# Side-chain swaps in a minibinder for a bacterial cupin

The target is a bacterial cupin type-2 domain-containing protein.

Target sequence: MVERTGVSDKGEVFKRLQEEGYTNLYVWSDFPGTYYDWHTHPFNEVRWVLEGEITIGTEREVVTLRAGDRLDVPAGTRHWAKVGKDGVIYVCGSKV

Starting minibinder: QKKLKSKDKITQLSPNKVRLIITIKDEKGKVVLNNEVTVTADGFLEGINRTVVVKDVEEAEKLFKEALKEAMEIMGVDSSSLRFSFN

A model of the two together, with the target as the first chain:
Amino acid sequence: MVERTGVSDKGEVFKRLQEEGYTNLYVWSDFPGTYYDWHTHPFNEVRWVLEGEITIGTEREVVTLRAGDRLDVPAGTRHWAKVGKDGVIYVCGSKV
Amino acid sequence: QKKLKSKDKITQLSPNKVRLIITIKDEKGKVVLNNEVTVTADGFLEGINRTVVVKDVEEAEKLFKEALKEAMEIMGVDSSSLRFSFN
């Protein structure tokens, strides 16, 4: 679910995710302290942090991602997200 | 039940690039989502969320995706396969 890759270069992240079959890749930024309440997504999702920090909690675990960290969230997983005090910039994508 | 209202502004920056600014408010007029996004004709998207607390995330996503589809249609880009989700 979480992988500490050590890779935070946007070009390399895009390349790796494209090779894995992810589509709909985009870059997203959240302001410091942003909170996303509990929700689900209908697709398998990836979040790969380039800068800053975000904490993602599911019903089973809580994980904090920093630059170079990657999280795969399976379709239908209920989760919340809390952005760190310095914000976050990450690459997002999904696949079927 | 809960009723979110969206207001969006789409500005075409060039033949193959649009900017979308969207604000979503609850029934009391409180902002529950405020995003700025650029979308290019090749489908690349980059965005900034300025909202502090996003409740009703799935409904906000639905409204945001509708606005994204409108923005893509202004460029003549097919939006039928669009997938997007907040965190």

Every structure and binding effect described here is a computed prediction, and nothing has been measured.

## Design 1: F64D

Q: Is predicted binding gained or reduced with F64D?

A: Reduced. Phe64, on the binder's helix, rests against the target's Trp28, while aspartate finds no steady partner. Trading an aromatic ring for a short, charged group probably leaves that tryptophan less well covered. The starting sequence remains the best design so far.

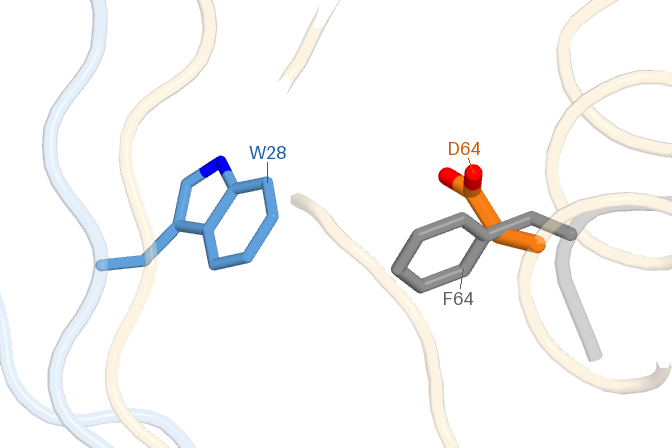
F64D beside target Trp28, with the old side chain in gray, the new one in orange and target residues in blue. Throughout, dashed lines are the polar contacts of just the one model drawn; a bond that most other predictions lack is treated as absent in the text.

## Design 2: F44Y and V53E

Q: What is the verdict on F44Y with V53E: a help, a hindrance, or neither?

A: A predicted help, and both swaps carry forward. On the binder's fourth strand, Tyr44 keeps a ring against the target's Phe14 but gives up Val27. Loop position 53 only grazes target Tyr35, before and after. Nearby, binder Glu46 gains a salt bridge to target Lys10, which may contribute, though neither swap can be credited alone.

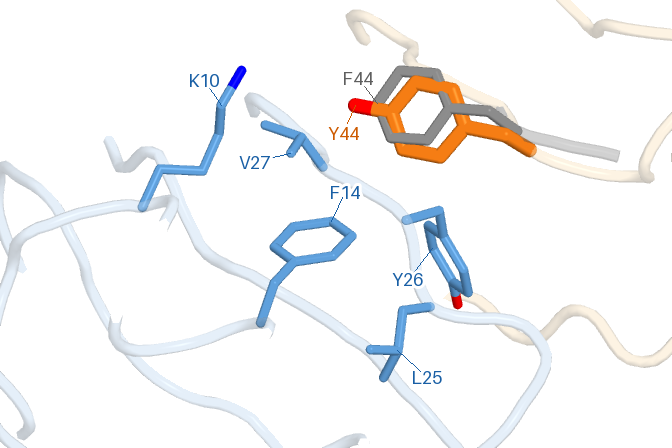
F44Y with target Lys10, Phe14 and Val27.

## Design 3: L45V and N49H

Q: Do L45V and N49H make this a better binder?

A: No, a far worse one in the prediction, so both are dropped. On the fourth strand, the shorter Val45 loses leucine's packing against target Tyr26 and Trp28. His49 keeps a backbone hydrogen bond to target Phe31 but loses asparagine's contacts with Trp28, Ser29, Asp30 and Tyr36. Together, the swaps seem to loosen the pairing between the binder's strand and the target's.

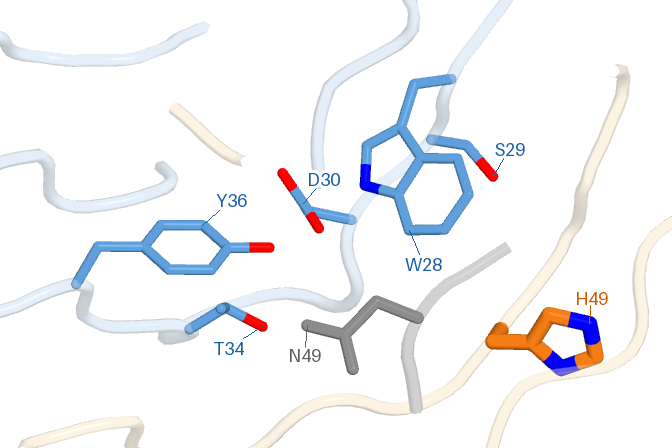
N49H with target Trp28, Ser29, Asp30 and Tyr36.

## Design 4: Y44K, I48T and R83K

Q: Do Y44K, I48T and R83K leave binding unchanged?

A: No, predicted binding falls sharply, and none is kept. Lys44 loses the ring's contact with target Phe14. Further along the strand, Thr48 still touches target Phe31 and now hydrogen-bonds to Ser29. In the binder's tail, Lys83 stays against the target but lacks arginine's hydrogen bonds to Thr23 and Ser94. Either the aromatic or the polar losses could matter here.

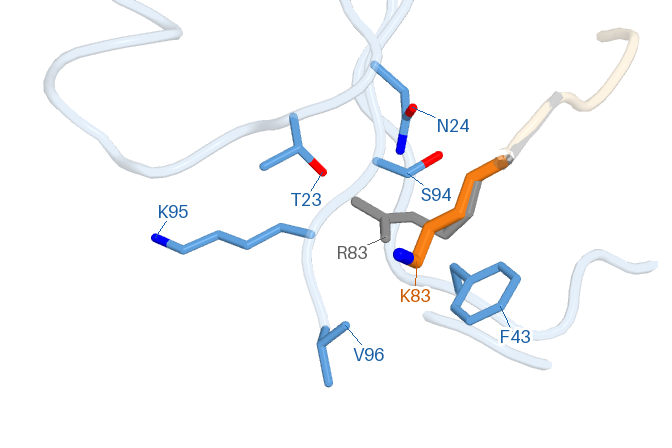
R83K with target Thr23, Asn24, Phe43 and Ser94.

## Design 5: G47Y and N87I

Q: Is binding gained or reduced with G47Y and N87I?

A: Reduced, by prediction, so neither stays. Tyr47 reaches target Trp28, Ser29 and Asp30, but glycine's backbone pairing with Val27 and Ser29 disappears. At the binder's tip, Ile87 adds nonpolar contact with target Tyr36 and Ile56. The new contacts apparently fail to make up for a disturbed strand.

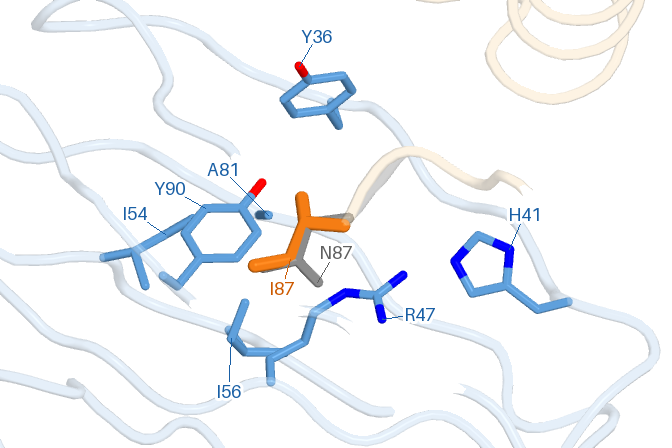
N87I with target Tyr36, Ile54, Ile56 and Tyr90.

## Design 6: F86L

Q: Is F86L a help, a hindrance, or neither?

A: A hindrance to modelled binding, so Phe86 stays. Its ring, in the binder's tail, touches both Trp28 and Tyr36 of the target, whereas leucine reaches only Tyr36. Binder positions 85 and 86 also lose hydrogen bonds to target Arg47. Hydrophobicity alone seems insufficient here, and the broad ring may help seat the tail.

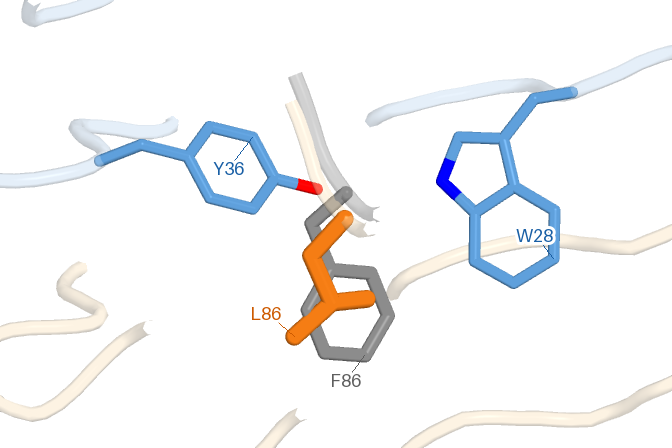
F86L with target Trp28 and Tyr36.

## Design 7: T40Y, R50K and V52P

Q: Do T40Y, R50K and V52P make a better binder?

A: Yes, they are predicted to, and all three join the best design so far. Their own contacts don't explain why. Position 40, on the third strand, still has no stable target contact, while in the loop Lys50 keeps touching target Phe31 and Pro52 keeps the backbone bond to Tyr35. Proline may stiffen that loop. Elsewhere, binder Tyr44 gains packing against target Tyr26 and Val27.

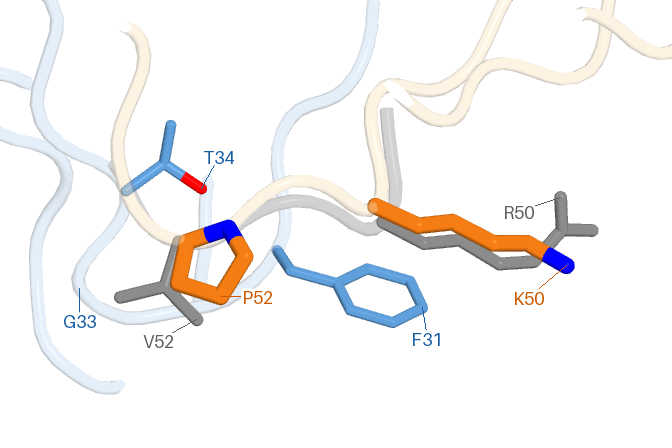
V52P and R50K with target Phe31, Gly33 and Thr34.

## Design 8: E61K, R83L and F84Y

Q: Do E61K, R83L and F84Y leave binding unchanged?

A: Yes, predicted binding is about the same, and the swaps are set aside. On the helix, Lys61 still hydrogen-bonds to target His41 despite the reversed charge. In the tail, Tyr84 keeps target Tyr26 but loses Trp28, and Leu83 gives up the bonds to target Thr23 and Ser94. Those bonds therefore look dispensable, at least in this combination.

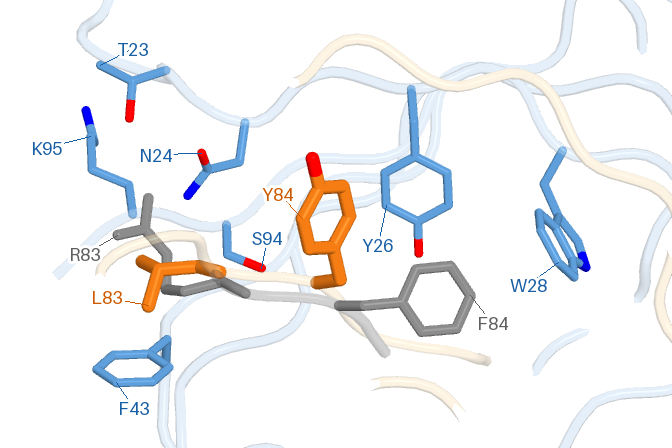
R83L and F84Y with target Thr23, Tyr26, Trp28 and Ser94.

## Design 9: K50W and N87Y

Q: Is predicted binding gained or reduced with K50W and N87Y?

A: Greatly reduced, and both are discarded. Trp50 loses lysine's contact with target Phe31. Tyr87 keeps the tip's packing and adds target Asp30, but loses hydrogen bonds to His79 and Tyr90. Binder Leu45 and Asn49 also come away from target Trp28, suggesting that one or both bulky rings shift the strand.

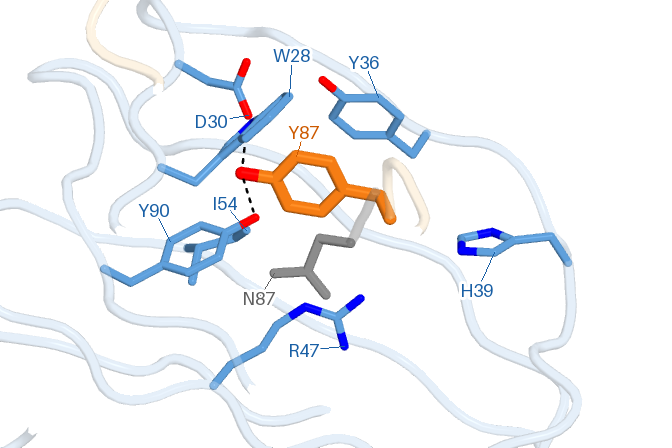
N87Y with target Asp30, Tyr36, Arg47 and Tyr90.

## Design 10: N49E and V54L

Q: What is the verdict on N49E with V54L: help, hindrance, or neither?

A: A predicted hindrance, so neither carries forward. In the loop, Leu54 makes the same contacts as valine. Glu49 preserves the backbone pairing but loses asparagine's hydrogen bonds to target Asp30 and Tyr36. It also puts a negative charge beside Asp30, making it the likelier cause.

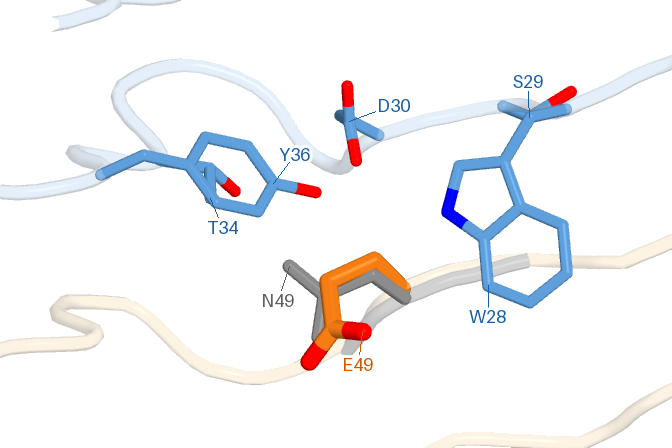
N49E with target Trp28, Asp30 and Tyr36.

## Design 11: Y44F and G47I

Q: Do Y44F and G47I make this a better binder?

A: No, a worse one by prediction, and both are dropped. Phe44 keeps target Phe14 and Val27 but loses Tyr26. Ile47 retains the backbone pairing and leans on target Tyr26 and Trp28, while binder Asn35 and Val37 lose touch with Trp28. As in design 5, a side chain at binder position 47 may displace its neighbors, though neither design tests this alone.

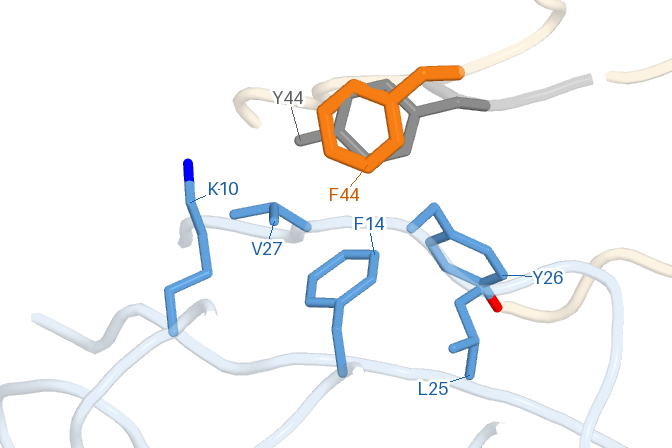
Y44F with target Phe14, Tyr26 and Val27.

## Design 12: N35A

Q: Does N35A leave binding unchanged?

A: Yes, predicted binding is essentially level, and Asn35 stays. On the binder's third strand, alanine touches target Trp28 as asparagine does, so the amide seems unnecessary. Binder Asn49 loses its hydrogen bond to target Asp30 at no evident cost.

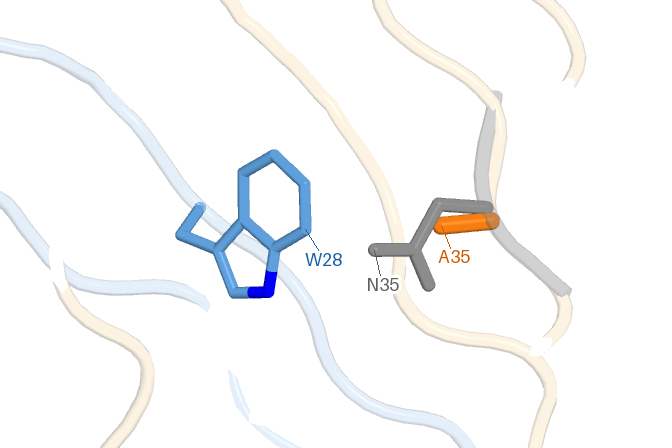
N35A with target Trp28.

## Design 13: I48T and V57I

Q: Is binding gained or reduced with I48T and V57I?

A: Neither; the prediction is about the same, and the best design so far stands. Thr48 trades packing against target Ser29 for a hydrogen bond and keeps Phe31. On the helix, the larger Ile57 adds target Asp37 to valine's Tyr36 and His39. With Thr48 tolerated here and Arg83 replaceable in design 8, Y44K becomes the main suspect in design 4.

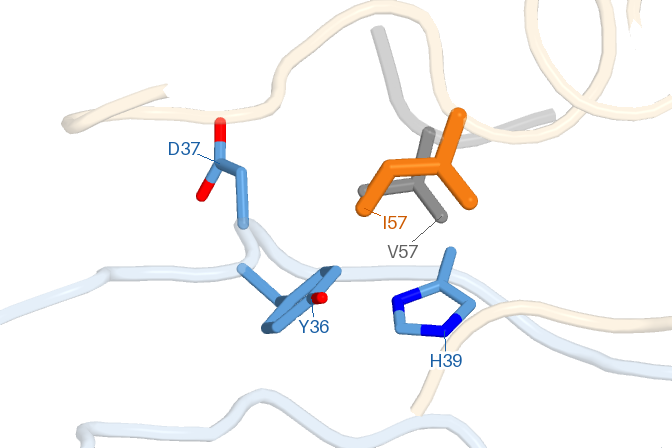
V57I with target Tyr36, Asp37 and His39.

## Design 14: N35P

Q: Does N35P help binding, hinder it, or neither?

A: Neither, really, according to the prediction, so it is not adopted. Proline often disrupts strands, yet Pro35 maintains the contact with target Trp28. This binder position appears undemanding.

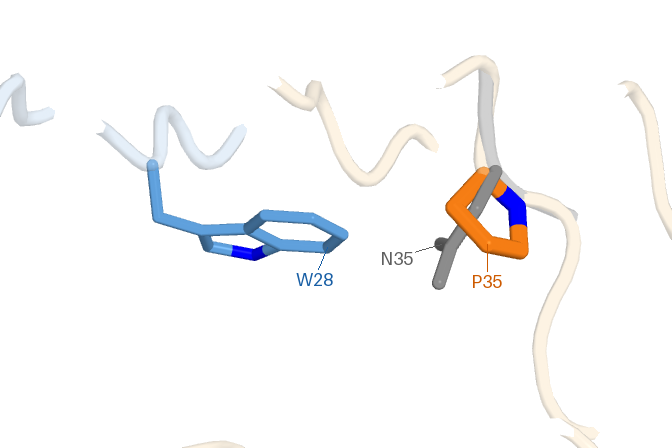
N35P with target Trp28.

## Design 15: L45F

Q: Does L45F make this a better binder?

A: Yes, it is predicted to, and this becomes the best design so far. Phe45 keeps target Tyr26 but gives up leucine's Trp28 contact and backbone bond to Val27. Its binder neighbors adjust: Tyr44 now hydrogen-bonds to the backbone of Val27, and Glu46 rests against that residue. Ring-to-ring packing with Tyr26 may outweigh the losses, though the contacts alone don't settle it.

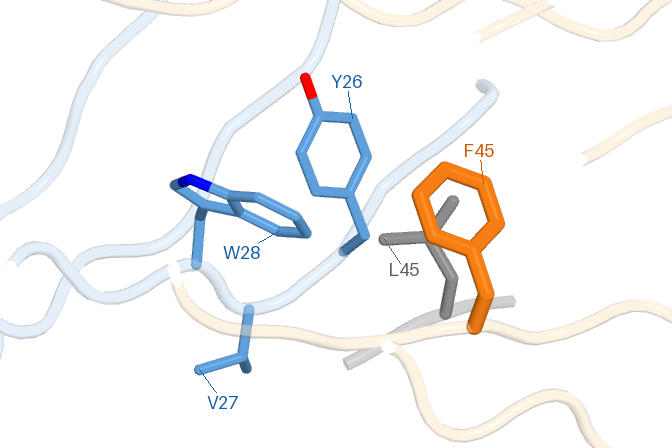
L45F with target Tyr26, Val27 and Trp28.

## Design 16: F45L, K65E and F86L

Q: Do F45L, K65E and F86L leave binding unchanged?

A: No, predicted binding goes down, and none is kept. Leu45 recovers its earlier contacts, and helix position 65 has no steady target partner with either charge. Leu86 loses the ring's packing against target Trp28 and Tyr36. The result agrees with designs 6 and 15, where single swaps favor phenylalanine over leucine at each site.

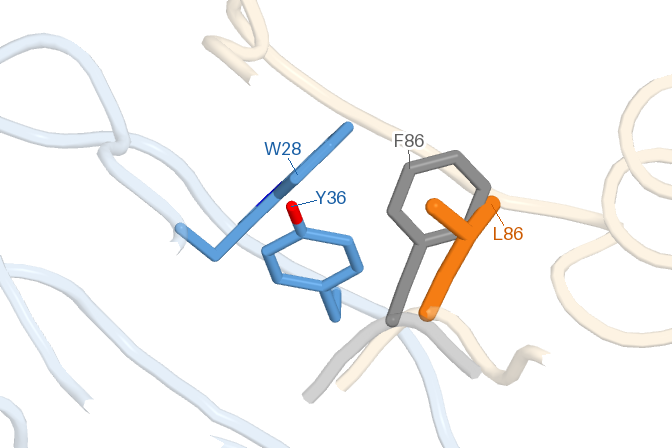
F86L with target Trp28 and Tyr36.

## What this target wants from a binder

Design 15 is the best overall, carrying T40Y, F44Y, L45F, R50K, V52P and V53E. It is predicted to bind far better than the start, with a confidently modelled interface.

Final sequence: QKKLKSKDKITQLSPNKVRLIITIKDEKGKVVLNNEVTVYADGYFEGINKTPEVKDVEEAEKLFKEALKEAMEIMGVDSSSLRFSFN

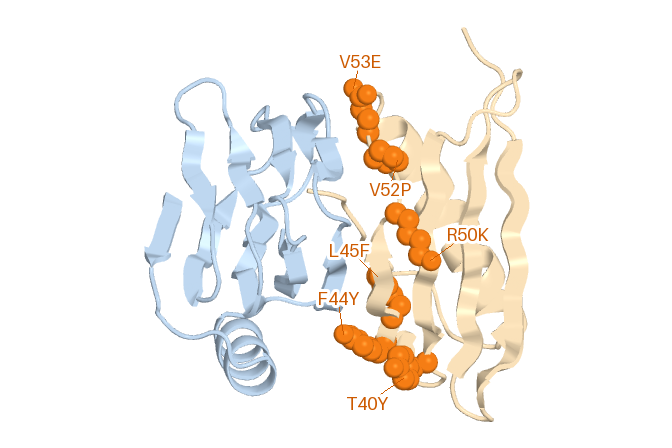
The whole final complex, with the target in pale blue, the binder in pale orange and side chains that differ from the start as orange spheres.

The predictions favor a binder that pairs its backbone with target Val27, Ser29, Phe31, Tyr35 and Asp37 while covering the nearby aromatic side chains. The clearest preferences are for phenylalanine at binder position 45, against target Tyr26, and at 86, against Trp28 and Tyr36. Binder Phe64, also on Trp28, is favored over aspartate.

Combined swaps suggest, less firmly, keeping the binder's Tyr44 against target Phe14, a tiny Gly47 in the paired strand, and a neutral Asn49 bonded to target Tyr36. Binder position 35 is permissive, and 48, 57, 61, 83 and 84 accept some change.

The predictions disfavor trading the binder's interface rings for charged groups or leucine. They also lean against added bulk at binder positions 47, 50 and 87, histidine or glutamate at 49, and extra side-chain contacts that come at the expense of strand pairing.